Biochemist: A threonine sits midway along an accessible strand of our target, a BrnT family toxin from Thiorhodovibrio frisius.

The target sequence is: MALNFEWDETKASSNRAKHGIDFDEAVTVFTDALAITIADPSHSREEARFIDVGLSVRCRLLVVVYTERGDNIRVISCRKATSAERKEYERAT

The starting nanobody is: QVQLVESGGGSVQAGGSLRLSCAASGSLSSLNAVGWFRQAPGKEREGVAALGIDTGRRYYANSVKGRFTVSLDNAKNTVYLQMNSLKPEDTALYYCAADVSRKRITINPERFDYWGQGTQVTVSA

A model of the two together, with the target as the first chain:
């Protein structure tokens, strides 16, 4: 609930140019209760990397790459999910 | 206090499937999350998957993404791990564990308070 989001504005602009998705939209995936999180838990470090597959507030299924440090989420990139990723998202419901 | 009992382990050939069960004593509603972990000989225990009990949110290790699915059966008070497209690298002792904290869910073993005894999964080439 009390998550703080941050990102590099140059990365955000590059991501918007490449994928057509604002990081402001990307972070709304964190409100999707059905989102799937992919992690490497056996080797978690200060800069552990995660991927969320979930619906944004604009009803698009997104793949958000981020790191986590406590309650701070640093967004690295975001793109639309592929057909295969959508199938996985829908199967787990 | 919660007790967890795993079942469903066994031997299969590569490409096969198994479903593991984690039956909990008492109501699952008292738990924050149930997670699945595994430990192969000579390796550290690693998180495989977790399910947030109140939220239904699912967490997976990258190594099992797309092959394993975690789910809940409230009527049976049981959490499942469906394992498909099994590989020899999946051979391990699999544990279920419960997180009773109110913190953000993760699949780090340090976050889990109660552990089952484990069930062996063996995948032959």
């Amino acid at each position: 609930m009390a998550l703080n989001f941050e990102w590099d504005e140059t990365k955000a602009s590059s991501n918007r140019a490449k994928h057509g998705i604002d990081f402001d939209e990307a972070v709304t995936v964190f409100t999707d209760a059905l989102a799937i999180t992919i992690a490497d838990p056996s080797h978690s470090r200060e800069e552990a990397r995660f991927i969320d597959v979930g619906l944004s507030v604009r009803c698009r299924l997104l793949v958000v790459v981020y790191t986590e440090r406590g309650d701070n989420i640093r967004v690295i990139s975001c793109r639309k999910a592929t057909s295969a990723e959508r199938k996985e998202y829908e199967r787990a419901t | 206090q919660v007790q967890l009992v795993e079942s469903g382990g066994g031997s299969v050939q590569a490409g096969g499937s198994l479903r593991l069960s984690c039956a909990a004593s008492g109501s699952l509603s008292s738990l924050n999350a149930v997670g699945w972990f595994r430990q192969a000989p000579g390796k550290e225990r690693e998180g495989v998957a977790a399910l947030g009990i109140d939220t239904g949110r699912r967490y997976y290790a990258n190594s099992v993404k797309g092959r394993f699915t975690v789910s809940l059966d409230n009527a049976k008070n049981t959490v499942y791990l469906q394992m498909n497209s099994l590989k020899p690298e999946d051979t391990a002792l699999y544990y279920c564990a419960a997180d009773v904290s109110r913190k953000r869910i993760t699949i780090n073993p340090e976050r889990f308070d109660y552990w089952g005894q484990g069930t062996q999964v063996t995948v032959s080439a």

Numbering each chain sequentially, how do they meet?

Structural biologist: All structures and outcomes here are computed predictions, and real binding may differ. That threonine is target T37. Binder R58, Y60 and N62 pair with its strand through backbone hydrogen bonds, while CDR2 and CDR3 side chains touch the surrounding surface. Each mutant is compared with the reference, our best design so far.

Biochemist: Does R104L make the nanobody a weaker binder?

Structural biologist: Yes, it is predicted to be weaker. This CDR3 arginine hydrogen-bonds to target Y66 and forms a salt bridge with E68. Leucine can do neither, which may explain why the mutant has no reliable placement.

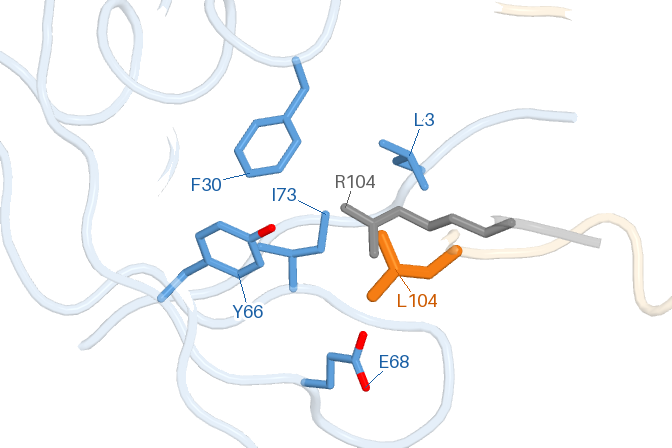
R104L near target Y66 and E68, with the old side chain gray, the new one orange and target residues blue. These views use one predicted model apiece and draw its polar contacts as dashes; the discussion ignores those that don't recur across predictions.

Biochemist: Suppose we swap in R57K, in CDR2. Is that an upgrade?

Structural biologist: More of a wash, as modelled, so the reference stays. Lysine keeps the hydrogen bond to target T37 and the salt bridge with D52, and trades packing against A35 for a bond to its backbone. The backbone of binder G66 also gains a bond to target E88.

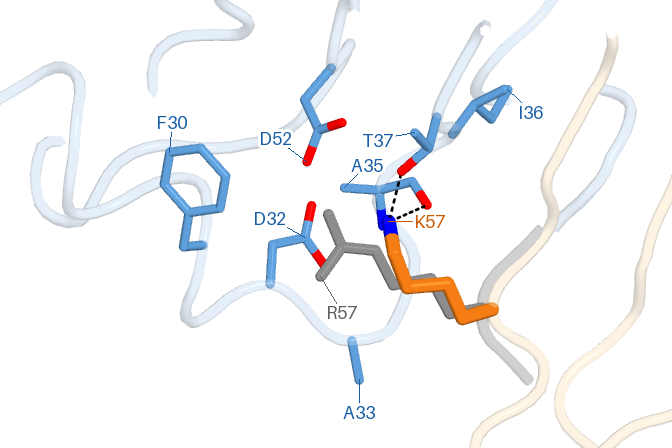
R57K near target A35, T37 and D52.

Biochemist: Does the R58L mutant hold on more tightly?

Structural biologist: Seemingly not; its predicted grip loosens, and its pose is uncertain. This CDR2 arginine lies against target I36 and A92 and hydrogen-bonds to the backbone of L34 and A92. Leucine's side chain offers packing alone, apparently too little.

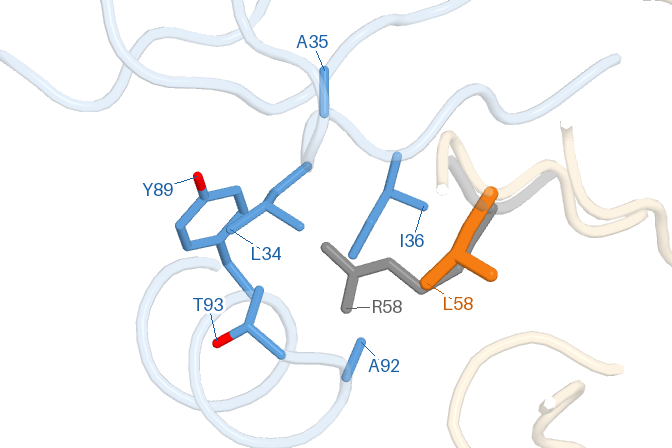
R58L near target L34, I36 and A92.

Biochemist: What happens to binding with Y59R?

Structural biologist: It is expected to weaken. The CDR2 tyrosine rests on target T37, whereas the mutant finds no convincing pose. A long, charged side chain may suit that packing role poorly.

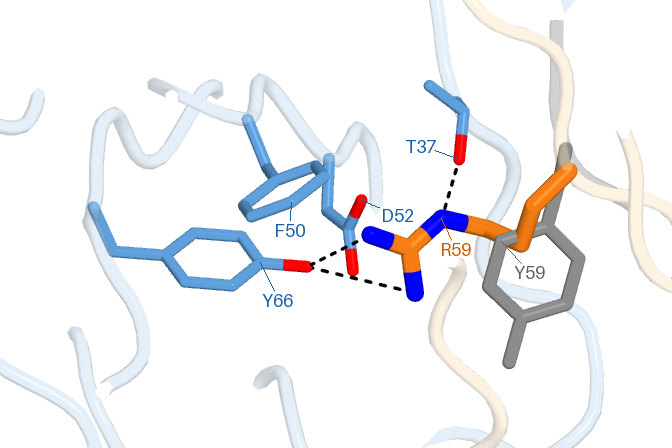
Y59R near target T37, F50 and D52.

Biochemist: Can you tell me whether I107V weakens binding?

Structural biologist: Not weaker, just about equivalent in the prediction, so isoleucine stays. It sits in CDR3, against target A39. Valine is similarly branched and might substitute, though this mutant's placement is too doubtful to tell.

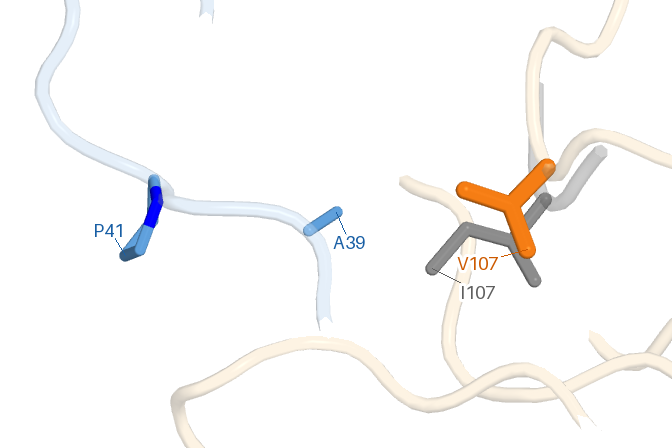
I107V near target A39 and P41.

Biochemist: Would Y59V be an upgrade?

Structural biologist: Yes, a predicted upgrade, and it becomes the reference. Valine leans on target T37 just as tyrosine does, so the contacts alone don't explain the gain. Perhaps its compact, beta-branched shape favors the extended backbone needed for strand pairing.

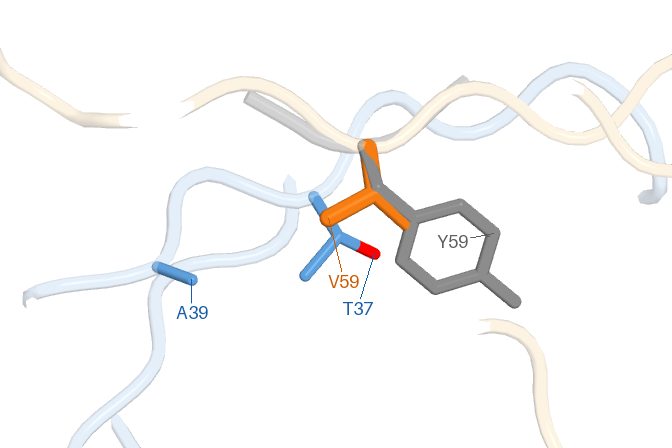
Y59V near target T37 and A39.

Biochemist: Does I107W tighten the hold?

Structural biologist: Seemingly not; the modelled hold loosens. Tryptophan still meets target A39, and binder R57 gains a hydrogen bond to target Y66. But binder R58 loses its packing against target I36 and A92, as does binder Y60 against target I38. The bulky ring may shift the whole nanobody.

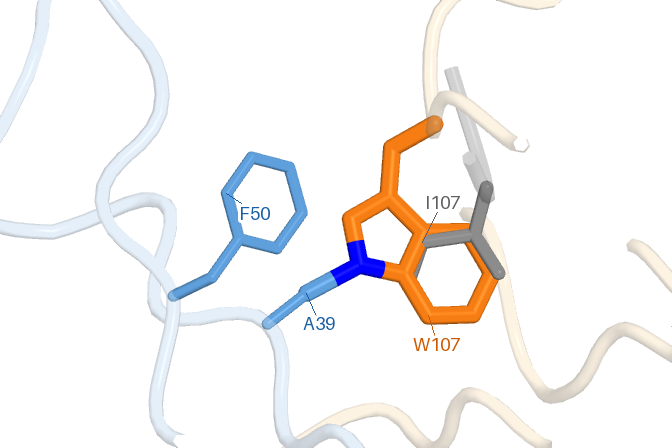
I107W near target A39 and F50, with the old binder laid onto the new pose.

Biochemist: Suppose R57T is introduced. What happens?

Structural biologist: Predicted binding weakens sharply, with no dependable pose. Arginine bonds to target T37 and pairs with the acidic D52. Threonine is uncharged and probably too short to take over.

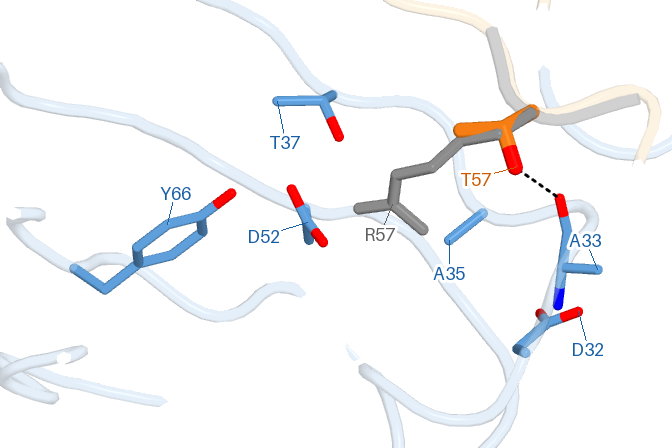
R57T near target T37 and D52.

Biochemist: Does R57K make a weaker binder now that V59 is present?

Structural biologist: Not weaker; stronger, in fact, by prediction, and it joins the reference. Lysine keeps the links to target T37 and D52, adding packing and a backbone hydrogen bond at A35. Binder R58 gains a bond to target Y89's backbone, while binder R104 loses its bond to target Y66. Since this swap is neutral alongside binder Y59, its value seems to depend on its neighbor.

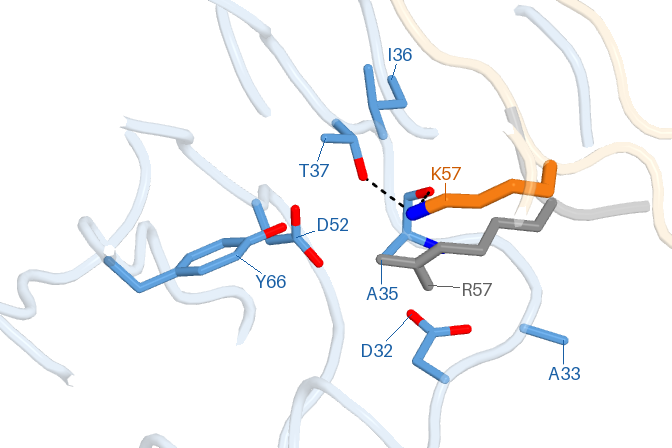
R57K near target A35, T37, D52 and Y66.

Biochemist: Is swapping in R58G an upgrade?

Structural biologist: No, a large computed downgrade, without a trustworthy pose. Glycine removes the side chain that covers target I36 and A92 and bonds to the backbone of L34 and Y89. Its flexibility may also unsettle the strand pairing.

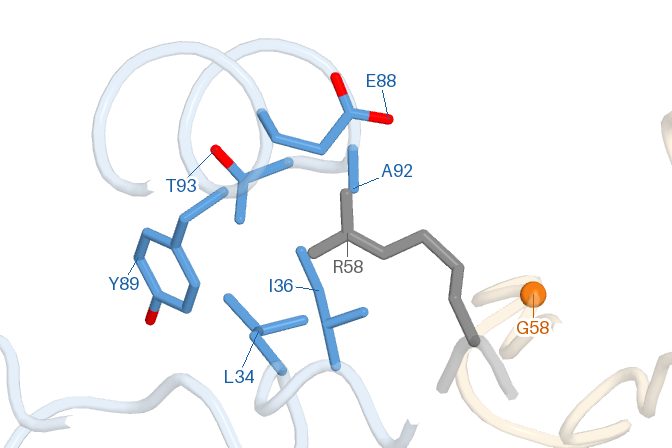
R58G near target L34, I36, Y89 and A92.

Biochemist: Does R58L grip more tightly on the current reference?

Structural biologist: Seemingly not; the predicted grip loosens again. Leucine preserves the backbone pairing with target T37 but none of arginine's other contacts, and binder K57 stops packing against target A35. Backbone pairing alone appears insufficient here.

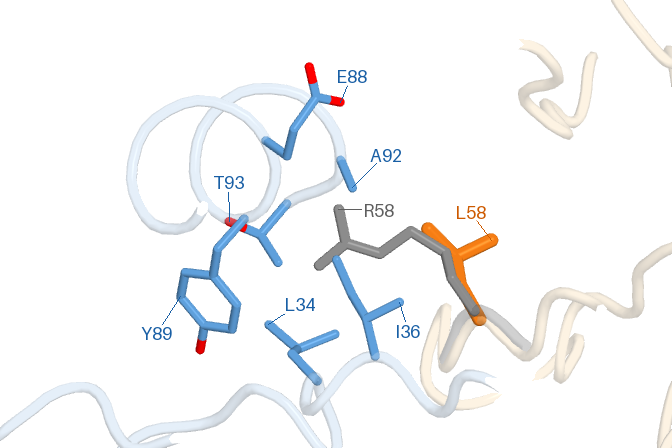
R58L near target I36, Y89 and A92.

Biochemist: What would V59H do to binding?

Structural biologist: It is expected to weaken greatly. Valine fits against target T37, while the histidine mutant cannot be placed with confidence. A larger, polar ring plausibly fits badly there.

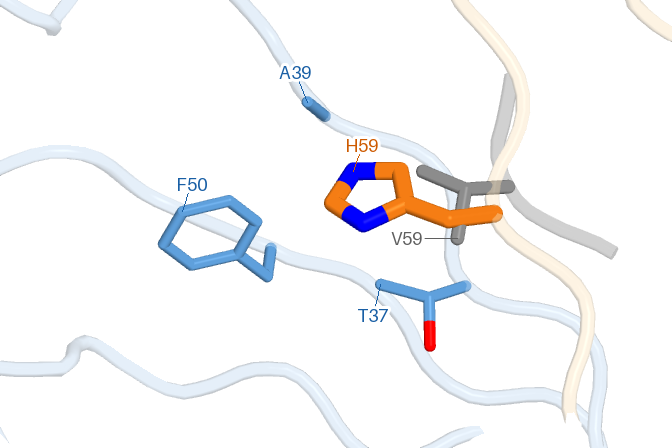
V59H near target T37, A39 and F50.

Biochemist: I wonder whether I107E makes a weaker binder.

Structural biologist: Yes, weaker in the model. Isoleucine packs against target A39, but glutamate only grazes it. An alanine's methyl group presumably offers little to a charged side chain.

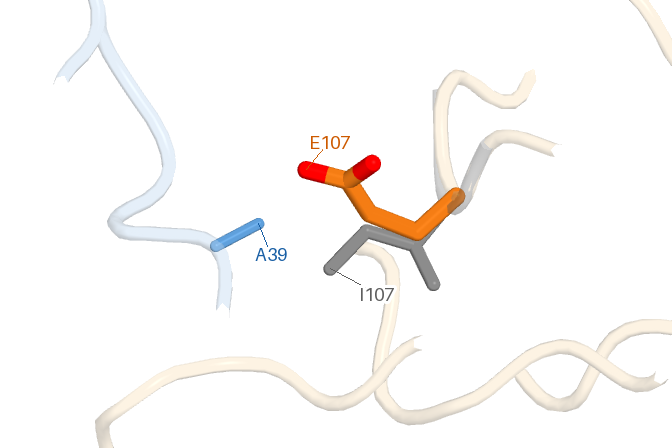
I107E beside target A39.

Biochemist: Suppose we swap in I107L. An upgrade?

Structural biologist: No, a predicted downgrade. Leucine loses target A39 and finds no lasting partner. It matches isoleucine in size and is similarly hydrophobic, so where the side chain branches seems to matter.

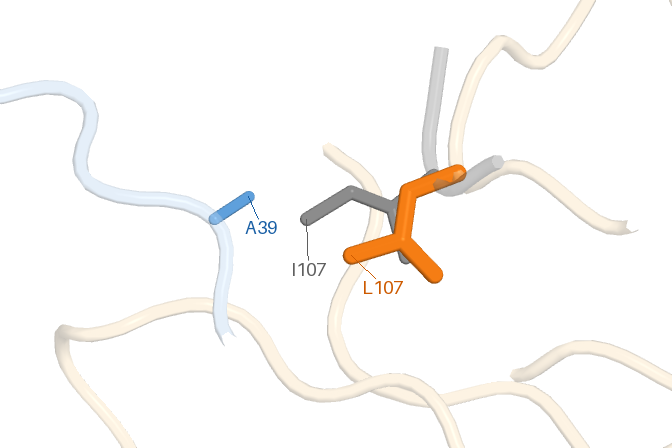
I107L beside target A39.

Biochemist: Does the T55P mutant hold on more tightly?

Structural biologist: Seemingly yes, far more tightly as predicted, and it becomes the reference. In CDR2, threonine touches target A33, while proline lies against both A33 and L34. Its ring may add nonpolar contact and stiffen the loop. The gain comes even though binder K57 loses its packing against target A35 and its salt bridge with D52.

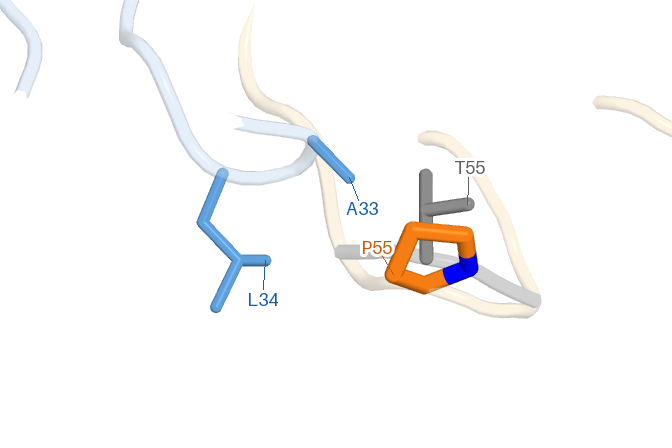
T55P beside target A33 and L34.

Biochemist: What happens if K57L is introduced?

Structural biologist: Modelled binding falls steeply, leaving no settled pose. Even without the salt bridge, lysine hydrogen-bonds to target T37 and the backbone of A35. Leucine's side chain cannot, which suggests those bonds matter.

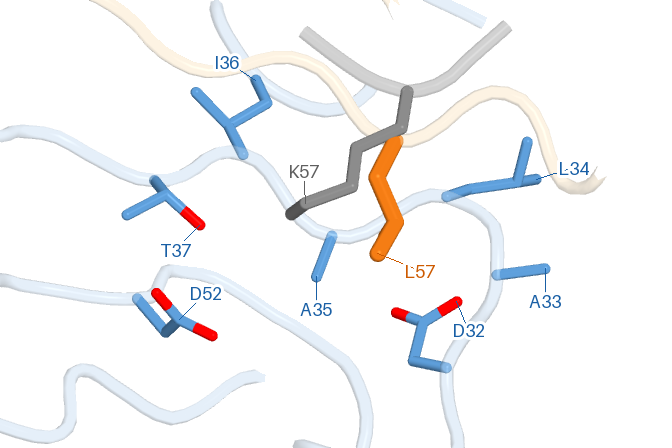
K57L near target A35, T37 and D52.

Biochemist: Does G56Q make the binder weaker?

Structural biologist: Not weaker, just about equivalent as computed, so glycine stays. This CDR2 glycine only brushes target L34 and T93. Glutamine hydrogen-bonds to T93, but that may merely replace bonds to water.

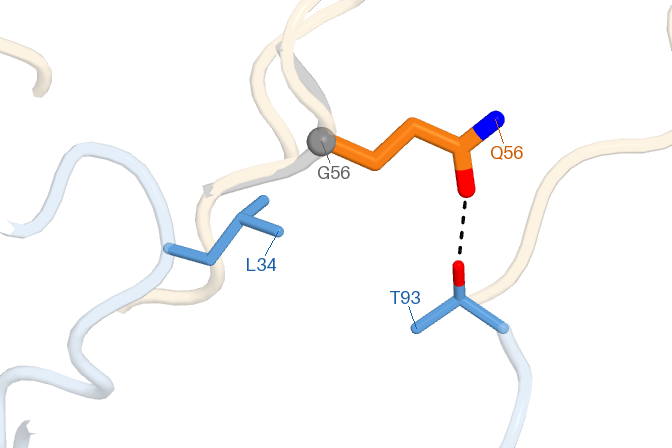
G56Q beside target L34 and T93.

Biochemist: Which design comes out best overall?

Structural biologist: The one carrying T55P, R57K and Y59V. It is predicted to bind far better than the starting nanobody, with a confidently modelled interface.

Its sequence is: QVQLVESGGGSVQAGGSLRLSCAASGSLSSLNAVGWFRQAPGKEREGVAALGIDPGKRVYANSVKGRFTVSLDNAKNTVYLQMNSLKPEDTALYYCAADVSRKRITINPERFDYWGQGTQVTVSA

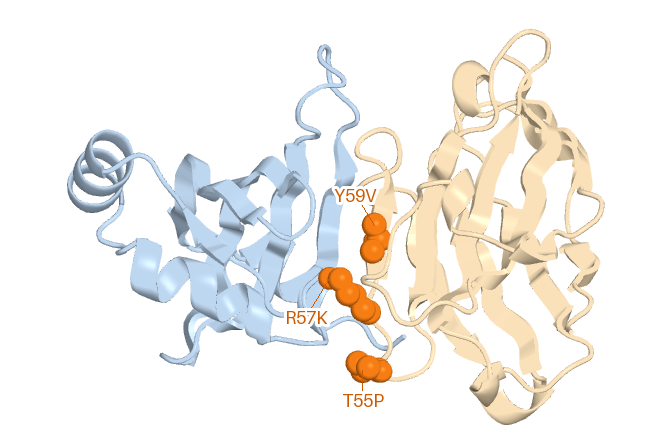
The final complex, with the target pale blue, the binder pale orange and the side chains changed by T55P, R57K and Y59V as orange spheres.

Biochemist: So what does this target want from a binder?

Structural biologist: The predictions favor backbone pairing with target T37 and A39, supplied by binder R58, Y60 and N62. The binder's framework adds packing, with Y60, N62 and K65 against target I38 and S71 against target T93, though no swap tests those positions.

Around that pairing, they favor proline at binder 55, against target A33 and L34, and compact valine at binder 59, against target T37. Binder 57 suits a long, positive hydrogen-bond donor, preferably lysine once V59 is present. Arginine suits binder 58, where it packs against target I36 and T93 and bonds to the backbone of E88, Y89 and R91. In CDR3, they favor R104 opposite target E68, and a beta-branched hydrophobe at 107, with isoleucine resting on target A39.

The swaps to avoid, by these predictions, are those that remove the binder's long, positive side chains at 57, 58 or 104, put arginine or histidine at 59, or bring bulk, negative charge or leucine's branching to 107.